# An antibody Fv against a BolA family transcriptional regulator

The target was a BolA family transcriptional regulator from Enterobacterales.

Target sequence (residues named without a prefix): MKNSEIQKLLMTSLPLDKVYVDSDDNHHFKIVAIGEIFNKLNYVQKQQLIYQPLAKYISDQTIHAVSIKTYTPKEWSYNKKLM

Starting Fv (heavy chain H: and light chain L:, each numbered sequentially): VH: QVQLQQSGPGLVKPSGTLSLTCAVSGASVSDPYWWSWVRQSPGRGLEWIGGIFGSESKRYSPSLKSRVTMSVDQPKNQFSLHLTSVTAADTAVYYCARFGPKTAYWGQGTLVTVSS VL: DIQLTQSPSSLSVSVGDRVTITCRASQAILVLLAWYQQKPGKAPKLLLYAADKLQSGVPSRFSGSGSGTDFTLTISSLQPEDFATYYCQHGGGFVFFGGGTKVEIK

Structure prediction before any mutation:
């Protein structure tokens, strides 16, 4: 899958504010998801939320692995300052 | 602006096939949303019939699955519902809809009556 | 399959009353719950998404809460235009609706 296809899938499936996707091989993806909804979720729930729309593609090996980082918009603005 | 316009006959004979089409403007039926059909019997609640995700994956309500097919016509930017072997219990207002995480768009609704 | 159980099924209330409607999911759905308002002869209208986020143009007297399995829609001071049927919905691969709550005068 392309980075843009995963970004669109996540943005149309989940109530997120922004998604960044990076991959060199179109099989292993680094995902950064930003959303106010993360204020209400623990670490495991955040992972589960992002994994749900991707599960089919992981099970059929279109996606081999994902690394998921989640931020609220406030956390992201602080993290962006450190980058 | 996303708009859903329904078409199809409002009267179907028992044992016949109910067929409805939803024309989409302002978006593509290939977009990864659930392009869905929902019905509502007179004075009753909303019942999801099924949907198509991104013109590829289809899911149907378990209670209706044996009688339902759905399809996408990408060139015409439309999606359709077919419900076979209808009875009076299938009399309802039928809606097409696009469900997203922050939005929902509905067609105008079509009353389909199953009667001899 | 996920079942959504709304309660009550109907309410008789007066203008100005505080209205509370509940929706219980048969399994955890995180915050992936929407609320709809439907008036007779009209398609449903989305009120809230993600359990507590108001759709554009929805008055602030509507609010939502909950996560996991138990969710609530509140109308803080009922207005004449709020007499309608309300539905909760969980959407993803399968779309599930609650049974509805009819809010009517008296």
């Amino acid at each position: 899958m392309k980075n843009s296809e995963i970004q669109k899938l996540l943005m149309t499936s989940l109530p997120l504010d922004k998604v960044y996707v990076d991959s060199d091989d179109n099989h292993h993806f680094k995902i950064v998801a930003i959303g106010e909804i993360f204020n209400k979720l623990n670490y495991v729930q955040k992972q589960q939320l992002i994994y749900q729309p991707l599960a089919k593609y992981i099970s059929d090996q279109t996606i081999h692995a994902v690394s998921i980082k989640t931020y609220t918009p406030k956390e992201w603005s602080y993290n962006k300052k450190l980058m | 602006q996303v708009q859903l316009q329904q078409s199809g006959p409002g009267l179907v004979k028992p044992s016949g096939t109910l067929s409805l089409t939803c024309a989409v403007s302002g978006a593509s039926v290939s977009d990864p949303y659930w392009w869905s059909w929902v019905r509502q019997s007179p004075g009753r609640g909303l019942e999801w019939i099924g949907g198509i995700f991104g013109s590829e994956s289809k899911r149907y309500s378990p209670s209706l699955k044996s009688r339902v097919t759905m399809s996408v016509d990408q060139p015409k930017n439309q999606f359709s519902l077919h419900l076979t072997s209808v009875t009076a219990a299938d009399t309802a207002v039928y809606y097409c809809a696009r469900f997203g995480p922050k939005t929902a768009y509905w067609g105008q609704g079509t009353l389909v009556t199953v009667s001899s | 399959d996920i079942q959504l159980t709304q309660s009550p099924s109907s309410l008789s209330v007066s203008v100005g009353d505080r209205v509370t409607i509940t929706c219980r999911a048969s399994q955890a759905i995180l915050v992936l719950l929407a609320w709809y308002q439907q008036k007779p002869g009209k398609a449903p209208k989305l009120l809230l998404y993600a359990a507590d986020k108001l759709q554009s143009g929805v008055p602030s007297r509507f609010s939502g809460s909950g996560s996991g399995t138990d969710f609530t829609l509140t109308i803080s001071s009922l207005q004449p235009e709020d007499f309608a049927t309300y539905y909760c919905q969980h959407g993803g691969g399968f779309v599930f609706f609650g049974g509805g709550t009819k809010v009517e005068i008296k």

All structures and effects on binding were computed predictions, not measurements.

## The CDR loops facing target T12 and K40

With H:P32→Y and L:D52→Y in place, the target was predicted to be engaged better than by the starting design. In CDR-H1, tyrosine kept proline's contacts with K8 and T12, including a backbone hydrogen bond to T12, and also reached L9. In CDR-L2, a salt bridge with K40 gave way to packing against it. Either ring may have helped by burying more surface. This mutant became the current lead.

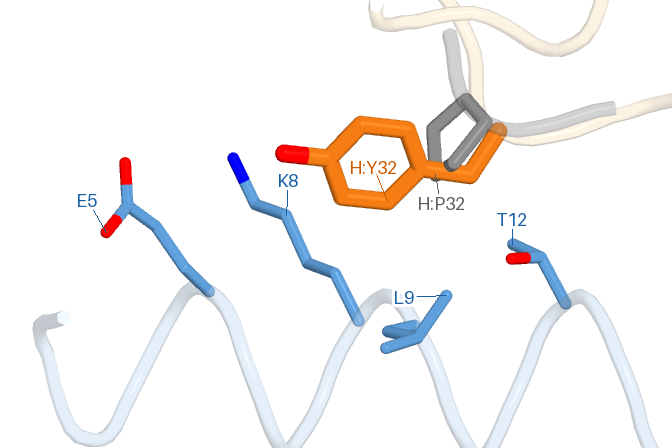
H:P32→Y beside target E5, K8, L9 and T12, with the old side chain gray, the new one orange and target residues blue. In every panel, a dashed line is a polar contact in that particular model; a bond that most other predictions lack is treated as absent in the text.

Relative to the current lead, H:Y33→H and H:G100→S made a poorer predicted binder. H:Y33 in CDR-H1 had rested against T12, which H:G100 in CDR-H3 only grazed. Neither replacement held a contact, suggesting that covering T12 mattered. Both were dropped.

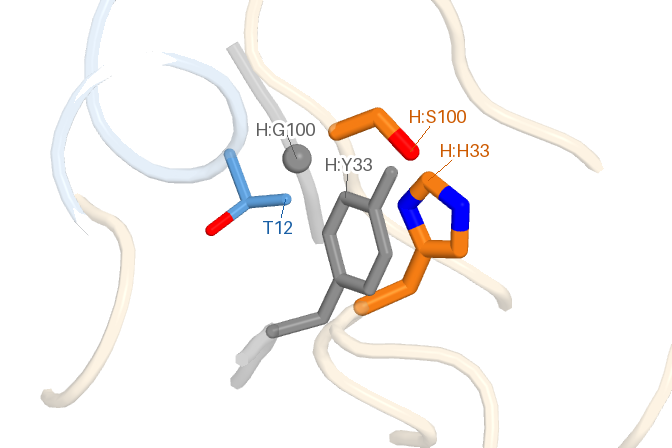
H:Y33→H and H:G100→S beside target T12.

L:V31→L with L:G92→N seemed to help binding in the model. In CDR-L1, valine had touched only I37, while the longer leucine also reached K40 and L41, plausibly covering more nonpolar surface. The asparagine in CDR-L3 brushed Q52, where glycine had made no lasting contact. Both mutations entered the current lead.

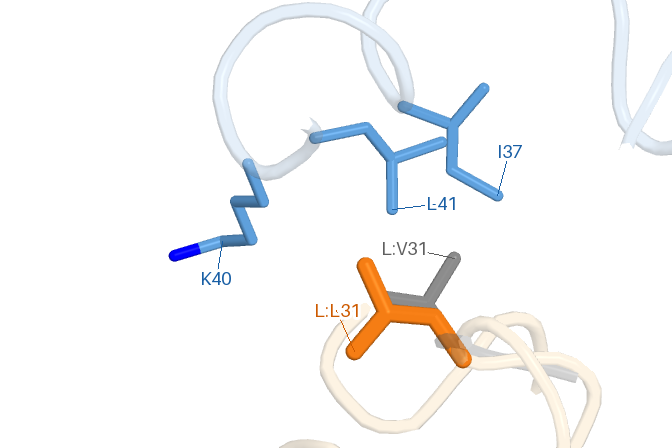
L:V31→L with target I37, K40 and L41.

With H:Y32→H and L:A50→F installed, the Fv was expected to be a far inferior binder, and the current lead stayed. H:Y32 had covered K8 and L9, and L:A50 in CDR-L2 had sat against P15. Phenylalanine may have been too bulky there, but no reliable complex emerged to show the new contacts.

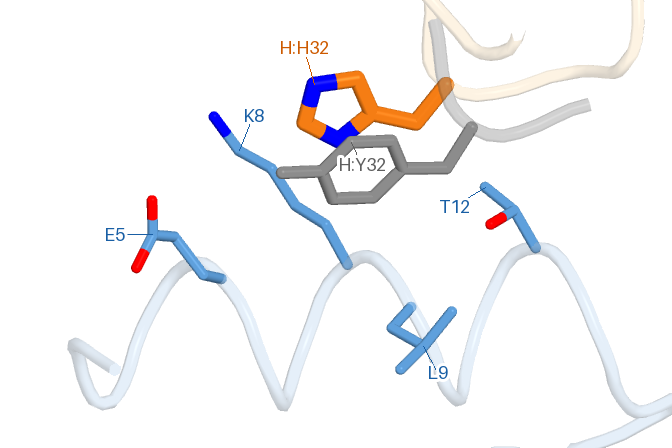
H:Y32→H with target E5, K8, L9 and T12.

## Around target P15 and I37

The model estimated that H:K102→Y and L:A50→L greatly diminished binding. In CDR-H3, H:K102 had touched P15, hydrogen-bonded to the L16 backbone and formed a salt bridge with D17. Tyrosine removed that charge, while leucine added bulk beside P15. Either could have hurt, but the mutant could not be placed with confidence. It was discarded.

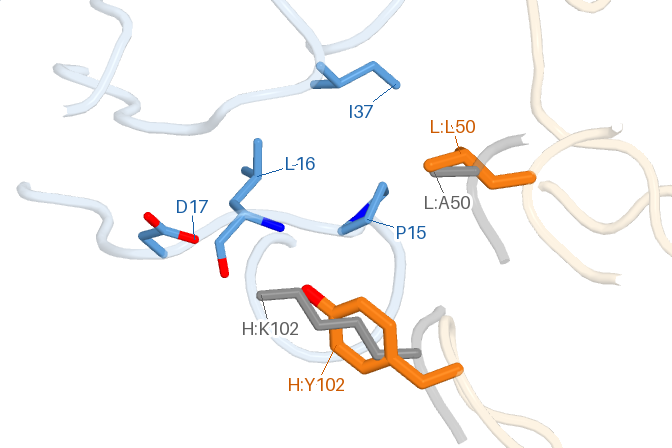
H:K102→Y and L:A50→L with target P15, L16, D17 and I37.

The mutant carrying H:Y32→T, L:L32→M, L:Y49→R and L:Y52→D was predicted to bind far less tightly than the current lead, and was set aside. L:L32 in CDR-L1 had packed against P15 and L49, and the framework residue L:Y49 against P15. L:Y52 had lain along K40 and, in this lead, hydrogen-bonded to the E36 backbone. Removing those tyrosines and the one over K8 and L9 probably cost packing, although the new arrangement was uncertain.

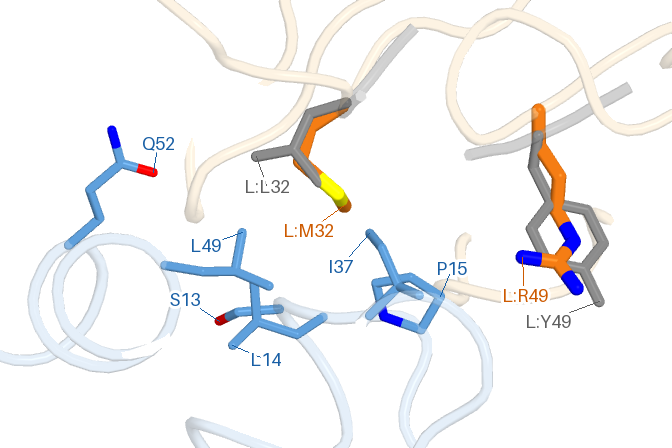
L:L32→M and L:Y49→R with target residues including P15, I37 and L49.

With H:F99→L, L:L31→V, L:Y52→D and L:K53→I in place, modelled engagement was far worse than with the current lead. L:V31 no longer reached K40, and L:D52 restored the K40 salt bridge but lacked the bond to E36. L:I53 in CDR-L2 skimmed I37 and K40 as well as E36, while position H:99 in CDR-H3 stayed out of steady contact. Elsewhere, L:A50 gained I37 and H:Y32 lost L9. The salt bridge apparently could not offset the other changes, and none was kept.

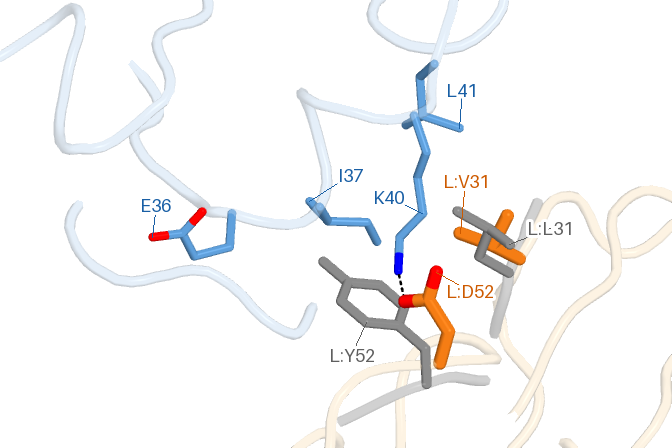
L:L31→V and L:Y52→D with target E36, I37, K40 and L41.

Compared with the current lead, H:Y33→R, H:G100→S, L:L31→P and L:N92→D made a much poorer predicted binder, and were rejected. They altered residues facing T12, the I37, K40 and L41 patch, and Q52. Proline lacks leucine's reach and may also have distorted CDR-L1, but without a trustworthy structure the cause remained open.

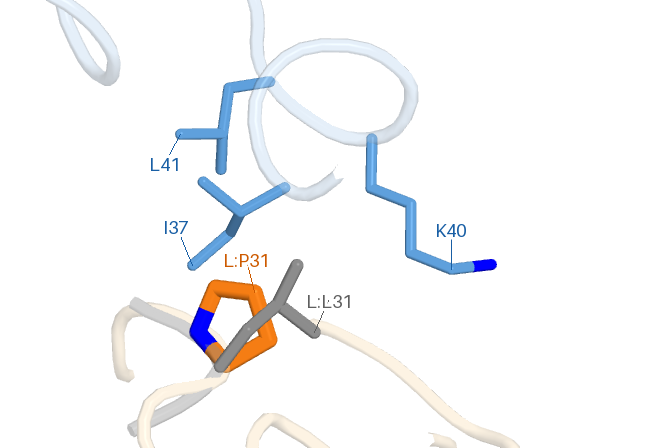
L:L31→P with target I37, K40 and L41.

L:L32→F with L:A50→D seemed to hurt computed binding severely. Both original side chains had met P15, and L:L32 also touched L49. No dependable binding mode was found. A larger ring could have crowded the site, and a carboxylate is costly to bury against nonpolar proline. The current lead was unchanged.

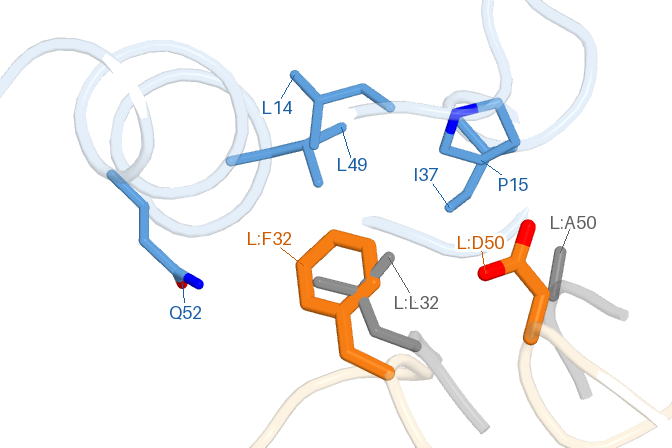
L:L32→F and L:A50→D with target L14, P15, I37, L49 and Q52.

## CDR-H3 and the surrounding loops

With H:P101→I and L:L32→I installed, the Fv was expected to be an inferior binder. Like proline, H:I101 in CDR-H3 covered T12 through P15, and it added a hydrogen bond between its backbone and that of T12. L:I32 kept leucine's partners. However, H:K102 lost its P15 packing and D17 salt bridge, and H:Y32 traded L9 for packing and a hydrogen bond with E5. These indirect losses may have outweighed the new bonds. The pair was dropped.

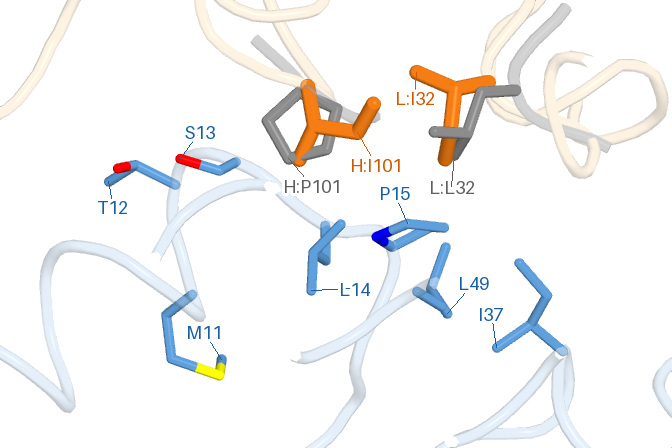
H:P101→I and L:L32→I with target M11 through P15, I37 and L49.

The model estimated that H:Y32→R, H:S57→G, H:P101→T and L:L31→Y sharply diminished binding, so none was retained. H:S57 in CDR-H2 had merely grazed K56, but the others had packed around L9, P15 and I37. Arginine near K8 might have been repelled, and threonine might have loosened CDR-H3. The complex was too uncertain to test either idea.

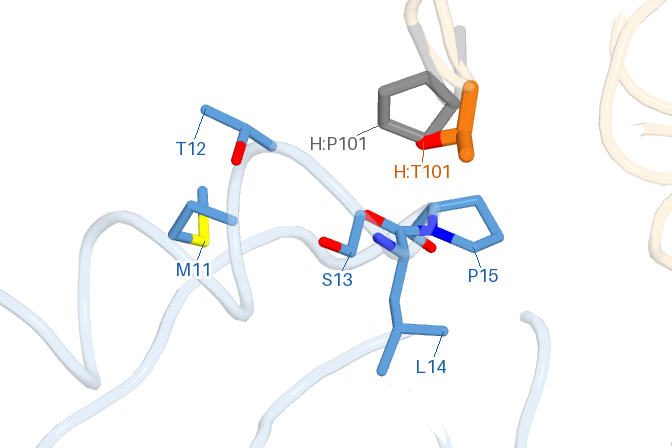
H:P101→T with target M11 through P15.

The L:Y49→R and L:Y52→H mutant was predicted to bind much less tightly than the current lead. The tyrosines had met P15, K40 and the E36 backbone, and their replacements could not be located reliably. Charged arginine and smaller histidine plausibly covered this surface less well. Both tyrosines stayed.

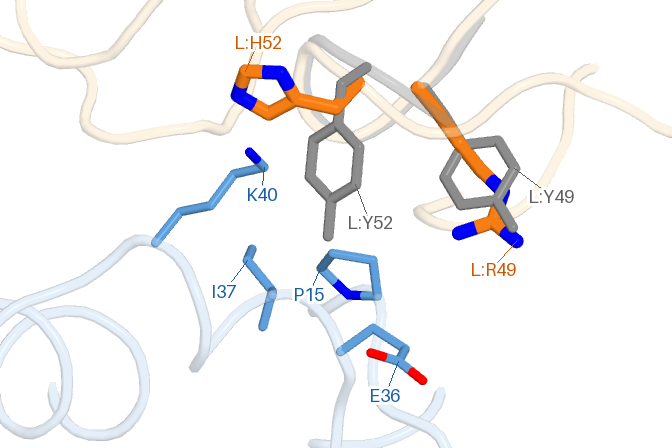
L:Y52→H and L:Y49→R with target P15, E36, I37 and K40.

With H:Y32→F, H:F53→L, L:A50→S and L:Y52→F in place, the target was engaged less well in the model. H:F32 packed against L9 and T12 and kept the backbone bond, but left K8. In CDR-H2, leucine lost phenylalanine's contact with L9. L:S50 only skimmed P15 and I37, and L:F52 held K40 but had no hydroxyl for E36. Small losses may have added up, and the current lead stood.

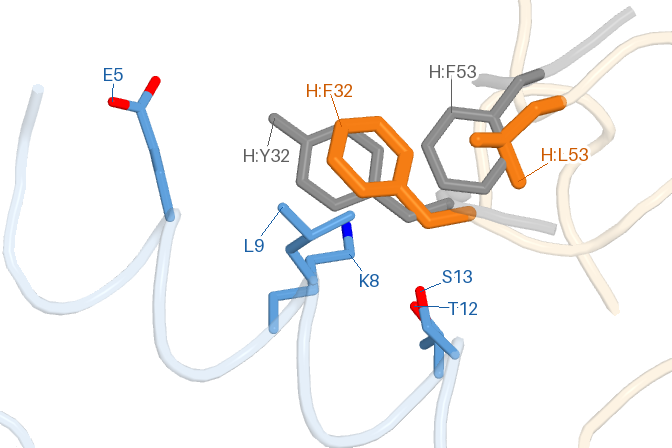
H:Y32→F and H:F53→L with target E5, K8, L9, T12 and S13.

Relative to the current lead, H:G100→H and L:L30→Y gave a poorer predicted binder. Histidine turned a glancing touch on T12 into packing and hydrogen-bonded to the M11 backbone. In CDR-L1, tyrosine retained leucine's contacts with Q45, Q48 and L49. Apart from H:Y32 losing L9, the contacts did little to explain the decline. Neither mutation was kept.

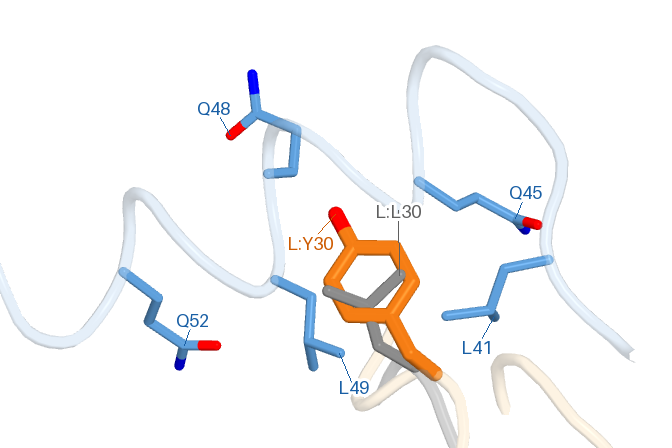
L:L30→Y with target L41, Q45, Q48, L49 and Q52.

H:P101→M with L:L32→F appeared to hurt modelled binding greatly, and the pair was discarded. The original residues had both pressed against P15, one from each chain. Larger side chains may have overfilled that junction, though no credible complex was available to confirm it.

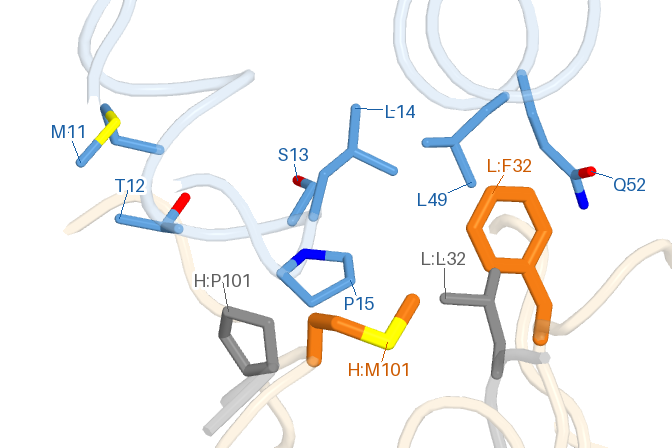
H:P101→M and L:L32→F with target M11 through P15, L49 and Q52.

## The rim of the interface

With H:R59→N, H:T103→S, L:K53→T and L:F94→P installed, the Fv was expected to be a superior binder. Positions H:59 in CDR-H2, H:103 in CDR-H3 and L:94 in CDR-L3 made no persistent target contact before or after, and L:T53 gave up lysine's faint touch on E36. Elsewhere, H:Y32 gained packing on E5, and L:N92 hydrogen-bonded to the S13 backbone. The benefit was probably indirect, perhaps through loop positioning, and could not be assigned to any one mutation. All four entered the current lead.

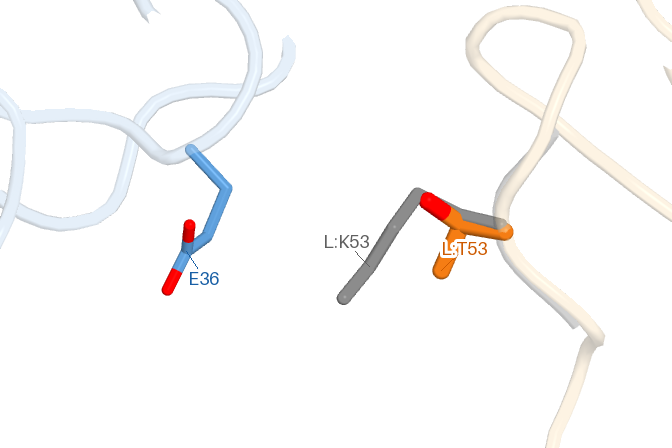
L:K53→T beside target E36.

## The whole interface

That mutant was the best design overall, with far better predicted binding than the start and a confidently modelled interface. It carried H:P32→Y, H:R59→N, H:T103→S, L:V31→L, L:D52→Y, L:K53→T, L:G92→N and L:F94→P.

Final sequence: VH: QVQLQQSGPGLVKPSGTLSLTCAVSGASVSDYYWWSWVRQSPGRGLEWIGGIFGSESKNYSPSLKSRVTMSVDQPKNQFSLHLTSVTAADTAVYYCARFGPKSAYWGQGTLVTVSS VL: DIQLTQSPSSLSVSVGDRVTITCRASQAILLLLAWYQQKPGKAPKLLLYAAYTLQSGVPSRFSGSGSGTDFTLTISSLQPEDFATYYCQHGNGPVFFGGGTKVEIK

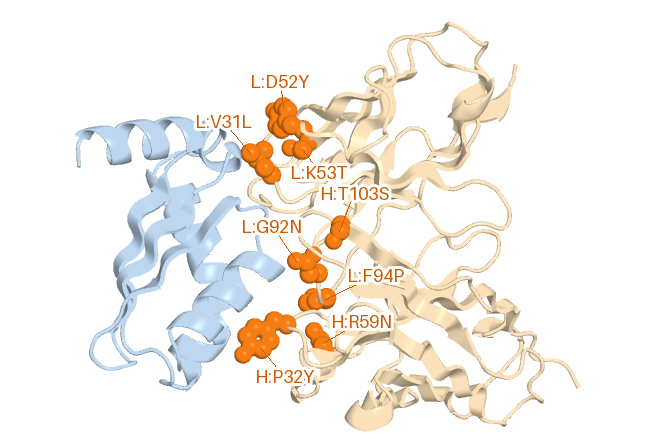
The final complex, with the target pale blue, the binder pale orange and side chains that differ from the start as orange spheres.

Because mutations always came in groups, preferences at single positions remained inferences. Around target P15, the predictions favored close nonpolar packing from H:P101, L:L32, L:Y49 and a small L:A50, with positive H:K102 paired to D17. Along the helix bearing K8, L9 and T12, they favored the aromatic rings of H:Y32, H:Y33 and H:F53, with polar L:N92 meeting the S13 backbone. On the other flank, they favored leucines at L:30 and L:31 against the L49 and I37 patches, and tyrosine over aspartate at L:52 against K40.

The predictions disfavored combinations that added bulk or charge at L:50, replaced H:G100, H:P101 or L:L32, removed the interface aromatics, or cost H:K102 its salt bridge. Extra hydrogen bonds did not improve predicted binding when established contacts were lost alongside them.